Client: The target is a Trm112 family protein from Bacteroidota.

Target sequence: MRYETIEKLCCPFDKADLNLRAITVAEKNVIEGLLICQKCNRVYIIVSGIPIMNPDEYRDFKLEQAMMDKWNTYLQEKGEAPLLIMEDIEKCTNELA

Starting minibinder: MKKFRASEDFYLLLLDSAKDGVKELRKNGESEEAIKLVIIAFRRGAKFYGPNAQKAFEEYEKQ

The predicted pose of the binder on its target:
Amino acid sequence: MRYETIEKLCCPFDKADLNLRAITVAEKNVIEGLLICQKCNRVYIIVSGIPIMNPDEYRDFKLEQAMMDKWNTYLQEKGEAPLLIMEDIEKCTNELA
Amino acid sequence: MKKFRASEDFYLLLLDSAKDGVKELRKNGESEEAIKLVIIAFRRGAKFYGPNAQKAFEEYEKQ
Repeated sequence: MRYETIEKLCCPFDKADLNLRAITVAEKNVIEGLLICQKCNRVYIIVSGIPIMNPDEYRDFKLEQAMMDKWNTYLQEKGEAPLLIMEDIEKCTNELA
Repeated sequence: MKKFRASEDFYLLLLDSAKDGVKELRKNGESEEAIKLVIIAFRRGAKFYGPNAQKAFEEYEKQ
């Protein structure tokens, strides 16, 4: 994914802007990374340069969590915060209500 | 257009990127889990985005 592409993307849930967190970059392309909604904090993954931009009912969170677990190990080695999954964000929102 | 706003044009753009991405995953020895995730996500996403997206994904699967 080119950095310019993020301007064309929006959160499929609330259409808000997204923040990019690149994990792996090659030749000005984000190969692995996250797109985080500025409004709801939903996390969408970039796999092999491809952003996965589906609303919740069309996502497979178990499959995405397996990918994120691999990335969390990598981030831990770099001393960075672990990635949030969409199910955890929803649980936190519900508990605050 | 400033944003694609979860339109079929948005899905078609991502699907074209996915065709090249799957090839690179296999060439670089990336896991079958990553490839499976991408294909499942696009199969499910086609249902959300509309009938043109579903047609495009079906053509992609045949190749």

Consultant: The structures and the verdict on each edit are computational predictions, with no lab measurement behind them.

Client: The first candidate has L37W and F48M, in the binder's second helix. L37 rests against target I45, I52, L63 and E64, and F48 against target P55 and Y58. What happens?

Consultant: Predicted affinity decreases sharply, so the start remains the working design. No reliable bound arrangement emerges, leaving no new contacts to read. Tryptophan may be too bulky for the leucine's site, but either edit could be responsible.

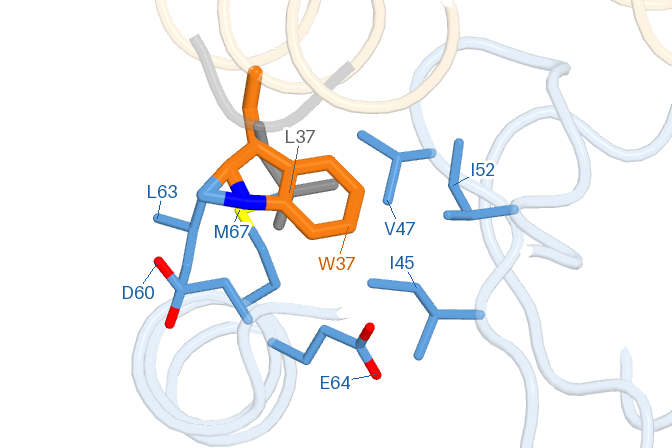
L37W near target I45, I52, L63 and E64, with the old side chain gray, the new one orange and target residues blue. In every panel, a dashed line is a polar contact in that particular model; some don't hold up in repeat predictions, and the text doesn't count them.

Client: What about A41S? This second-helix alanine touches target I52 and makes a backbone hydrogen bond to target N54.

Consultant: It is predicted to bind better and becomes the working design. Serine keeps both interactions, while binder L37 loses touch with target I52. A small polar residue seems welcome here, though the contacts don't explain the gain.

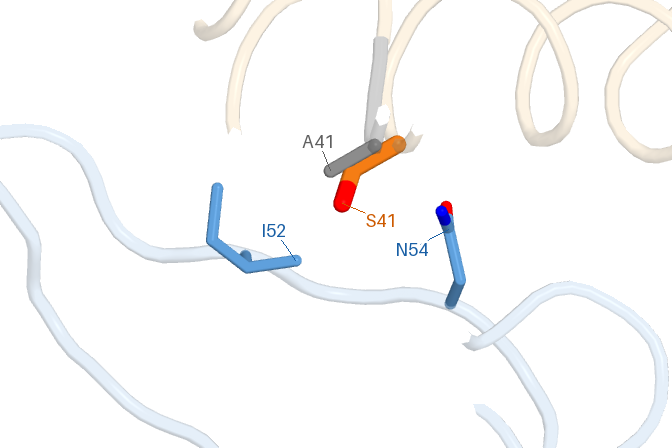
A41S beside target I52 and N54.

Client: In the first helix, F10 lies against target L9 and M53, and L25 against target S48. How do F10M and L25M fare?

Consultant: Predicted affinity increases, and both carry forward. M10 meets target L9 and C10, and M25 stays on S48. Binder L13 and L14 gain contacts with target K8 and L9 respectively, and binder E30 now hydrogen-bonds to target S48. Flexible methionines may let the helix settle more closely, but neither edit can be credited alone.

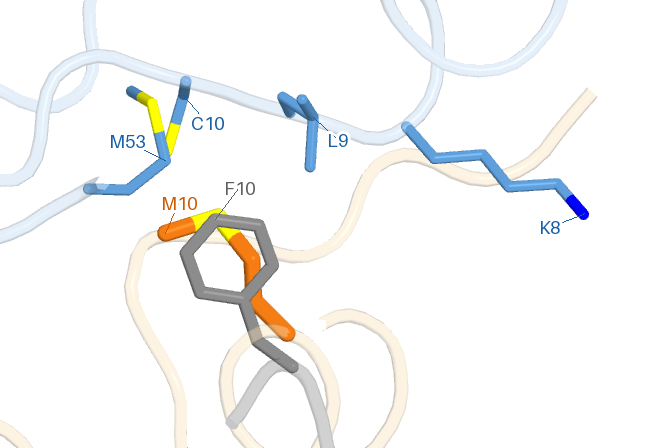
F10M among target K8, L9, C10 and M53.

Client: And M1N, at the binder's N-terminus, where methionine has no lasting contact with the target?

Consultant: This is a better predicted binder, so N1 joins the working design. It has no steady partner either, although binder A6 now meets target P12 and binder L37 regains target I52. Any effect is presumably indirect.

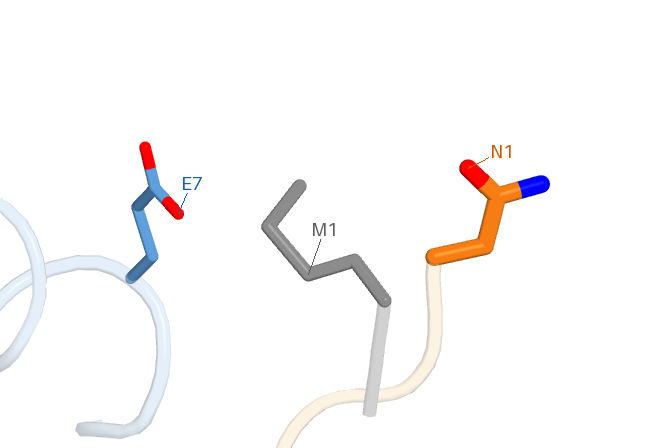
M1N near target E7.

Client: Next are K2P and S17I. K2, in the opening loop, has no stable target contact, and S17, in the first helix, only grazes target G49 and I50.

Consultant: The pair is predicted to bind better and is kept. I17 sits against target I50 and P51, P2 brushes target E7 and K8, and binder V38 loses target V47. Covering a hydrophobic patch with isoleucine is a plausible reason, though proline may also help by stiffening the loop.

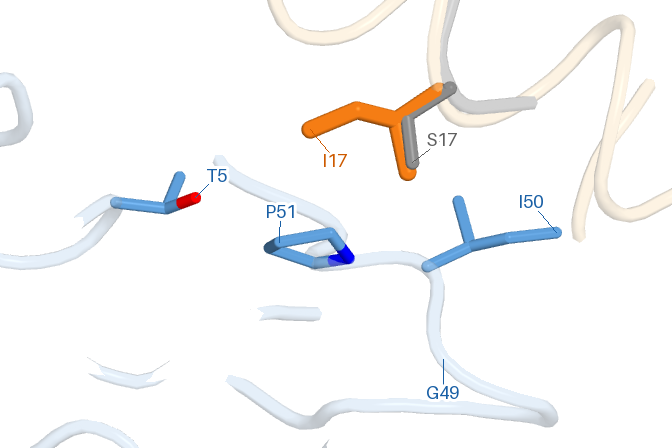
S17I with target T5, G49, I50 and P51.

Client: How about N1S with R44N? N1 has no regular partner, while R44, in the second helix, leans on target Y58 and hydrogen-bonds to the backbone of target E57.

Consultant: Predicted affinity increases, and the working design takes both. S1 stays free, and N44 keeps only the Y58 contact. The backbone hydrogen bond between binder F4 and target K8 also goes, so the contacts offer no clear explanation for the improvement.

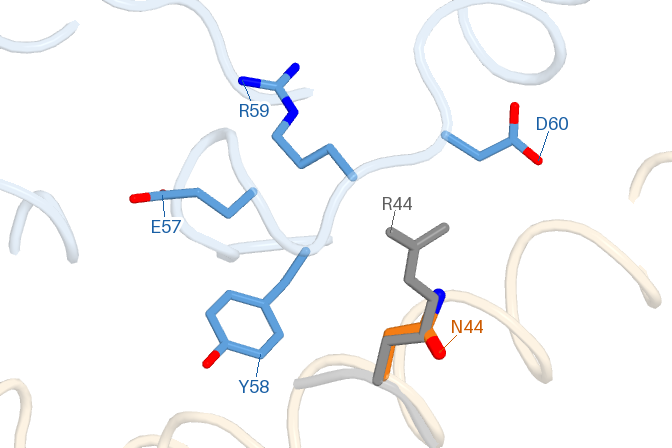
R44N beside target E57, Y58, R59 and D60.

Client: Another candidate pairs R5A with F48Y. Loop residue R5 skims target K15, and F48 lies on target P55 and Y58.

Consultant: Predicted affinity is about level, and neither edit is adopted. A5 lightly touches target C10, and Y48 keeps the phenylalanine's partners. The ring probably does the same job with or without a hydroxyl.

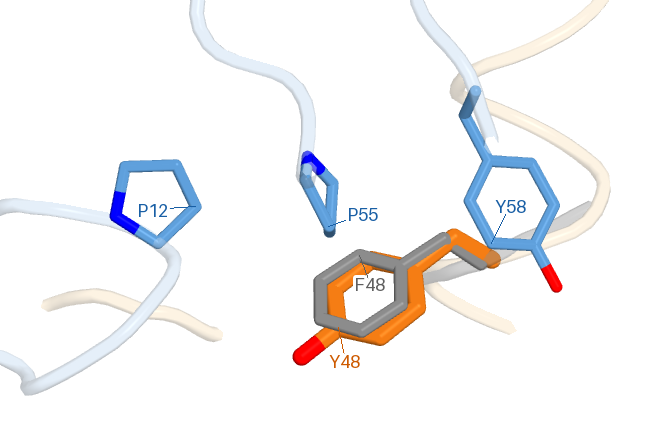
F48Y with target P12, P55 and Y58.

Client: What does A34V do? That second-helix alanine just reaches target M67.

Consultant: It is predicted to bind about as well, so alanine stays. Valine makes glancing contact with target V47 and S48, while binder E30 loses its hydrogen bond to S48. The small gain and loss may cancel.

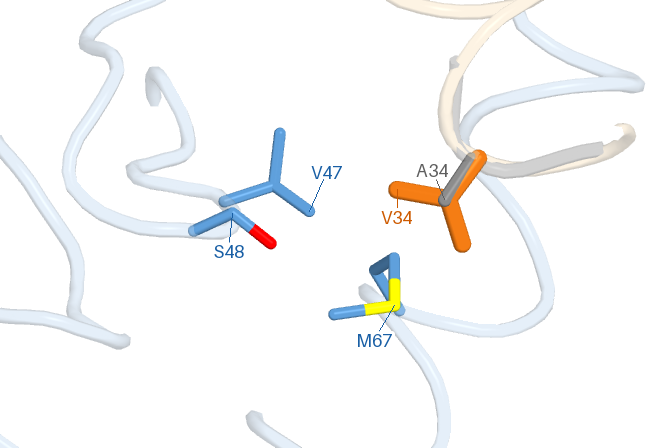
A34V near target V47, S48 and M67.

Client: And F4W, in the opening loop? In the working design, F4 has no persistent target contact.

Consultant: There is no real change in predicted affinity, and F4 is retained. Tryptophan does lie against target K8, but contact with a flexible lysine may be worth little.

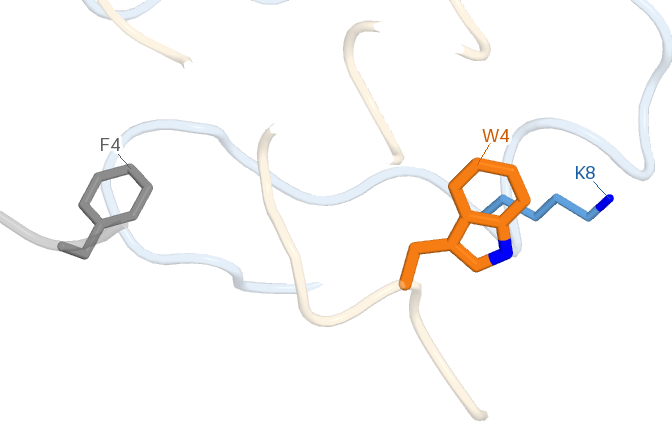
F4W beside target K8, with the old binder overlaid on the new pose.

Client: Take A34M and F42V together, both in the second helix. A34 brushes target M67, and F42 presses on target I50.

Consultant: That candidate is a poorer predicted binder and is set aside. M34 reaches target V47 and M67, and binder A6 and I17 pick up target K15 and P51 respectively. However, V42 has no steady contact, and binder L37 loses target I52. Removing the ring from I50 plausibly outweighs the additions, though the edits aren't separated.

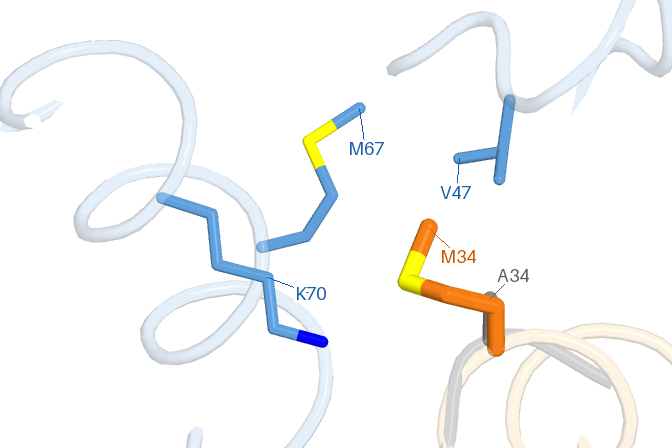
A34M with target V47, M67 and K70.

Client: What about I17Q alone? The isoleucine currently rests on target I50.

Consultant: Predicted affinity decreases, so I17 stays. Glutamine only skims target R2, T5 and P51, and binder L37 again loses target I52. A polar amide is probably a poor substitute for hydrocarbon against I50.

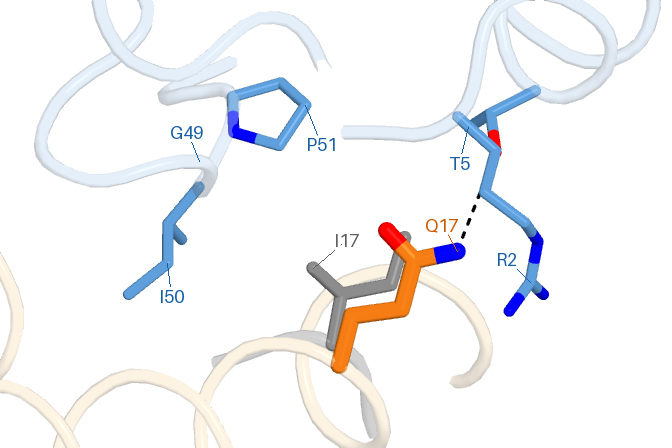
I17Q among target R2, T5, I50 and P51.

Client: Binder N44 sits against target Y58. How does N44H compare?

Consultant: The two are comparable predicted binders, and the working design keeps N44. Histidine touches the same tyrosine, suggesting that either compact polar side chain serves.

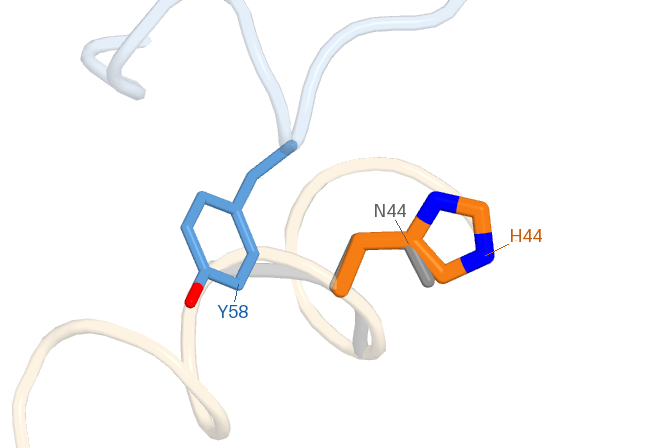
N44H beside target Y58.

Client: Then I17V with N44K, where the old residues touch target I50 and Y58 respectively?

Consultant: This pair is predicted to bind worse and is dropped. Each new residue keeps its partner, so the contacts alone don't say why. Valine may cover I50 less fully, or a long cationic side chain may suit position 44 poorly, which would also fit the earlier result with R44N.

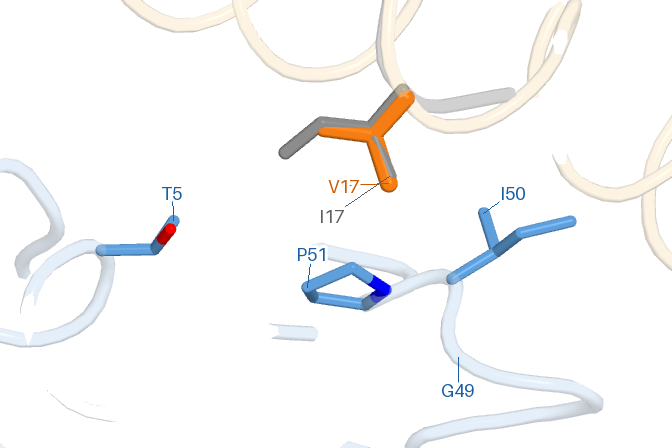
I17V near target T5, G49, I50 and P51.

Client: V22G and M25S both fall in the first helix. V22 is in faint contact with target I50, and M25 lies on target S48.

Consultant: Predicted affinity decreases steeply, and the working design stands. G22 has no lasting contact, S25 only grazes S48, and binder L37 loses target I52. Both edits remove nonpolar bulk, and glycine may destabilize the helix too, so the cost could involve the fold as well as the interface.

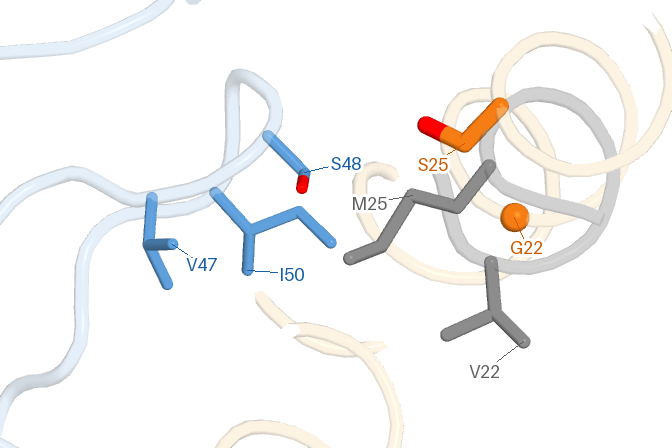
M25S and V22G with target V47, S48 and I50.

Client: What of L13F, in the same helix? The leucine contacts target K8.

Consultant: Predicted binding is essentially unchanged, so L13 remains. Phenylalanine spreads across target T5, K8 and L9, but the wider contact apparently brings no better fit.

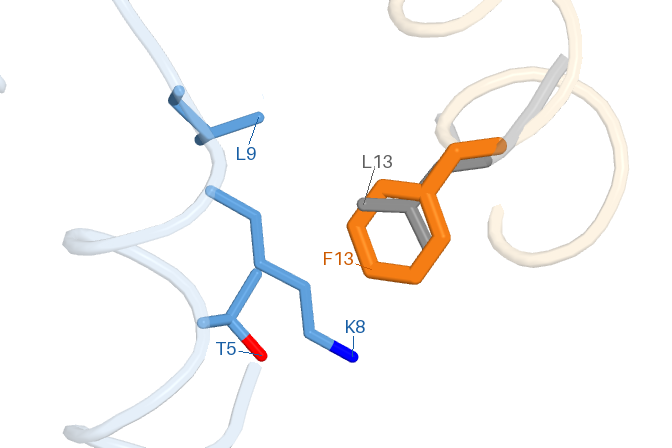
L13F against target T5, K8 and L9.

Client: In the second helix, G45 just touches target N54, and K47 lies along target Y58. What happens with G45Y and K47E?

Consultant: The result is a far poorer predicted binder, and neither is kept. Y45 meets target M53, N54 and P55, and E47 hydrogen-bonds to Y58. Meanwhile binder L37 loses target I52 and E64, and binder S41 also loses I52. A large ring in place of glycine may wedge the helix away, though the charge reversal could contribute.

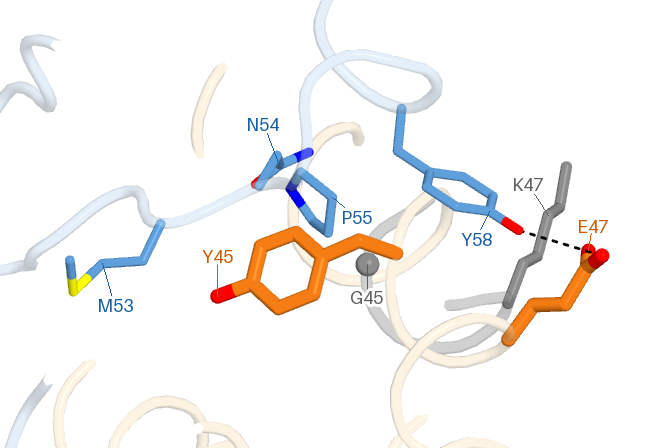
G45Y and K47E beside target M53, N54, P55 and Y58.

Client: And E30K with F48E? E30, in the loop between the first two helices, hydrogen-bonds to target S48, while F48 covers target P55 and Y58.

Consultant: It is predicted to bind worse, leaving the working design as it is. K30 loses the hydrogen bond, and binder L37 loses target I52. E48 still touches P55 and Y58, but places its negative charge near target E57. Repulsion, the missing ring or the broken bond could each be responsible.

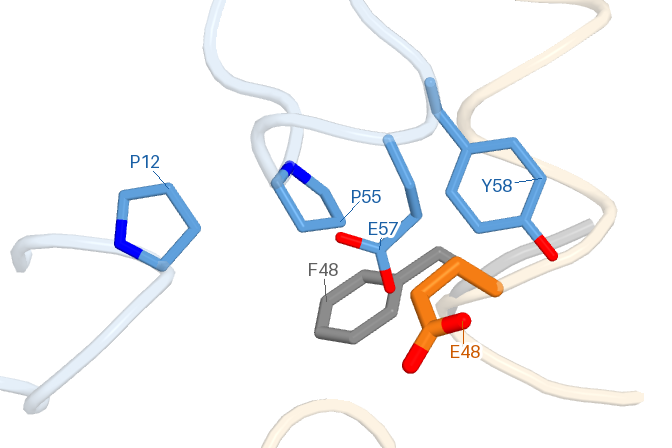
F48E with target P12, P55, E57 and Y58.

Client: Which design ranks highest overall?

Consultant: The one carrying M1S, K2P, F10M, S17I, L25M, A41S and R44N relative to the start. It is predicted to bind far better than the starting design, with a confidently modelled interface.

Its sequence is: SPKFRASEDMYLLLLDIAKDGVKEMRKNGESEEAIKLVIISFRNGAKFYGPNAQKAFEEYEKQ

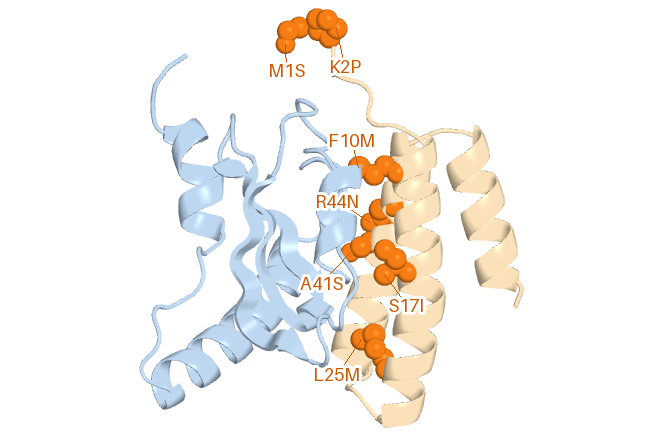
The whole final complex, with the target pale blue, the binder pale orange and side chains that differ from the start as orange spheres.

Client: What does this target want from a binder?

Consultant: The predictions favor hydrophobic cover over the target's V47 to P55 stretch and nearby L9. From the binder's first helix, that means M10 on target L9, L14 on target L9, P51 and M53, isoleucine at 17 on target I50, and methionine at 25 beside target S48.

From the second helix, they favor leucine at 37 against target I52, L63 and E64, V38 and an aromatic F42 at target I50, and a small serine at 41 by target I52 and N54. Target Y58 is flanked by binder K47, asparagine or histidine at 44, and an aromatic ring at 48. Binder E30 and Y49 hydrogen-bond to target S48 and the M53 backbone respectively, and binder E33 forms a salt bridge with target K70. Several of these preferences rest on paired edits or on contacts alone.

The predictions disfavor glutamine at binder position 17. With the same caution about pairs, they also disfavor large rings at 37 or 45, smaller side chains at 22, 25 or 42, and an acidic residue at 48. Extra bulk at 4, 13 or 34 brings no predicted benefit, even when it touches more of the target.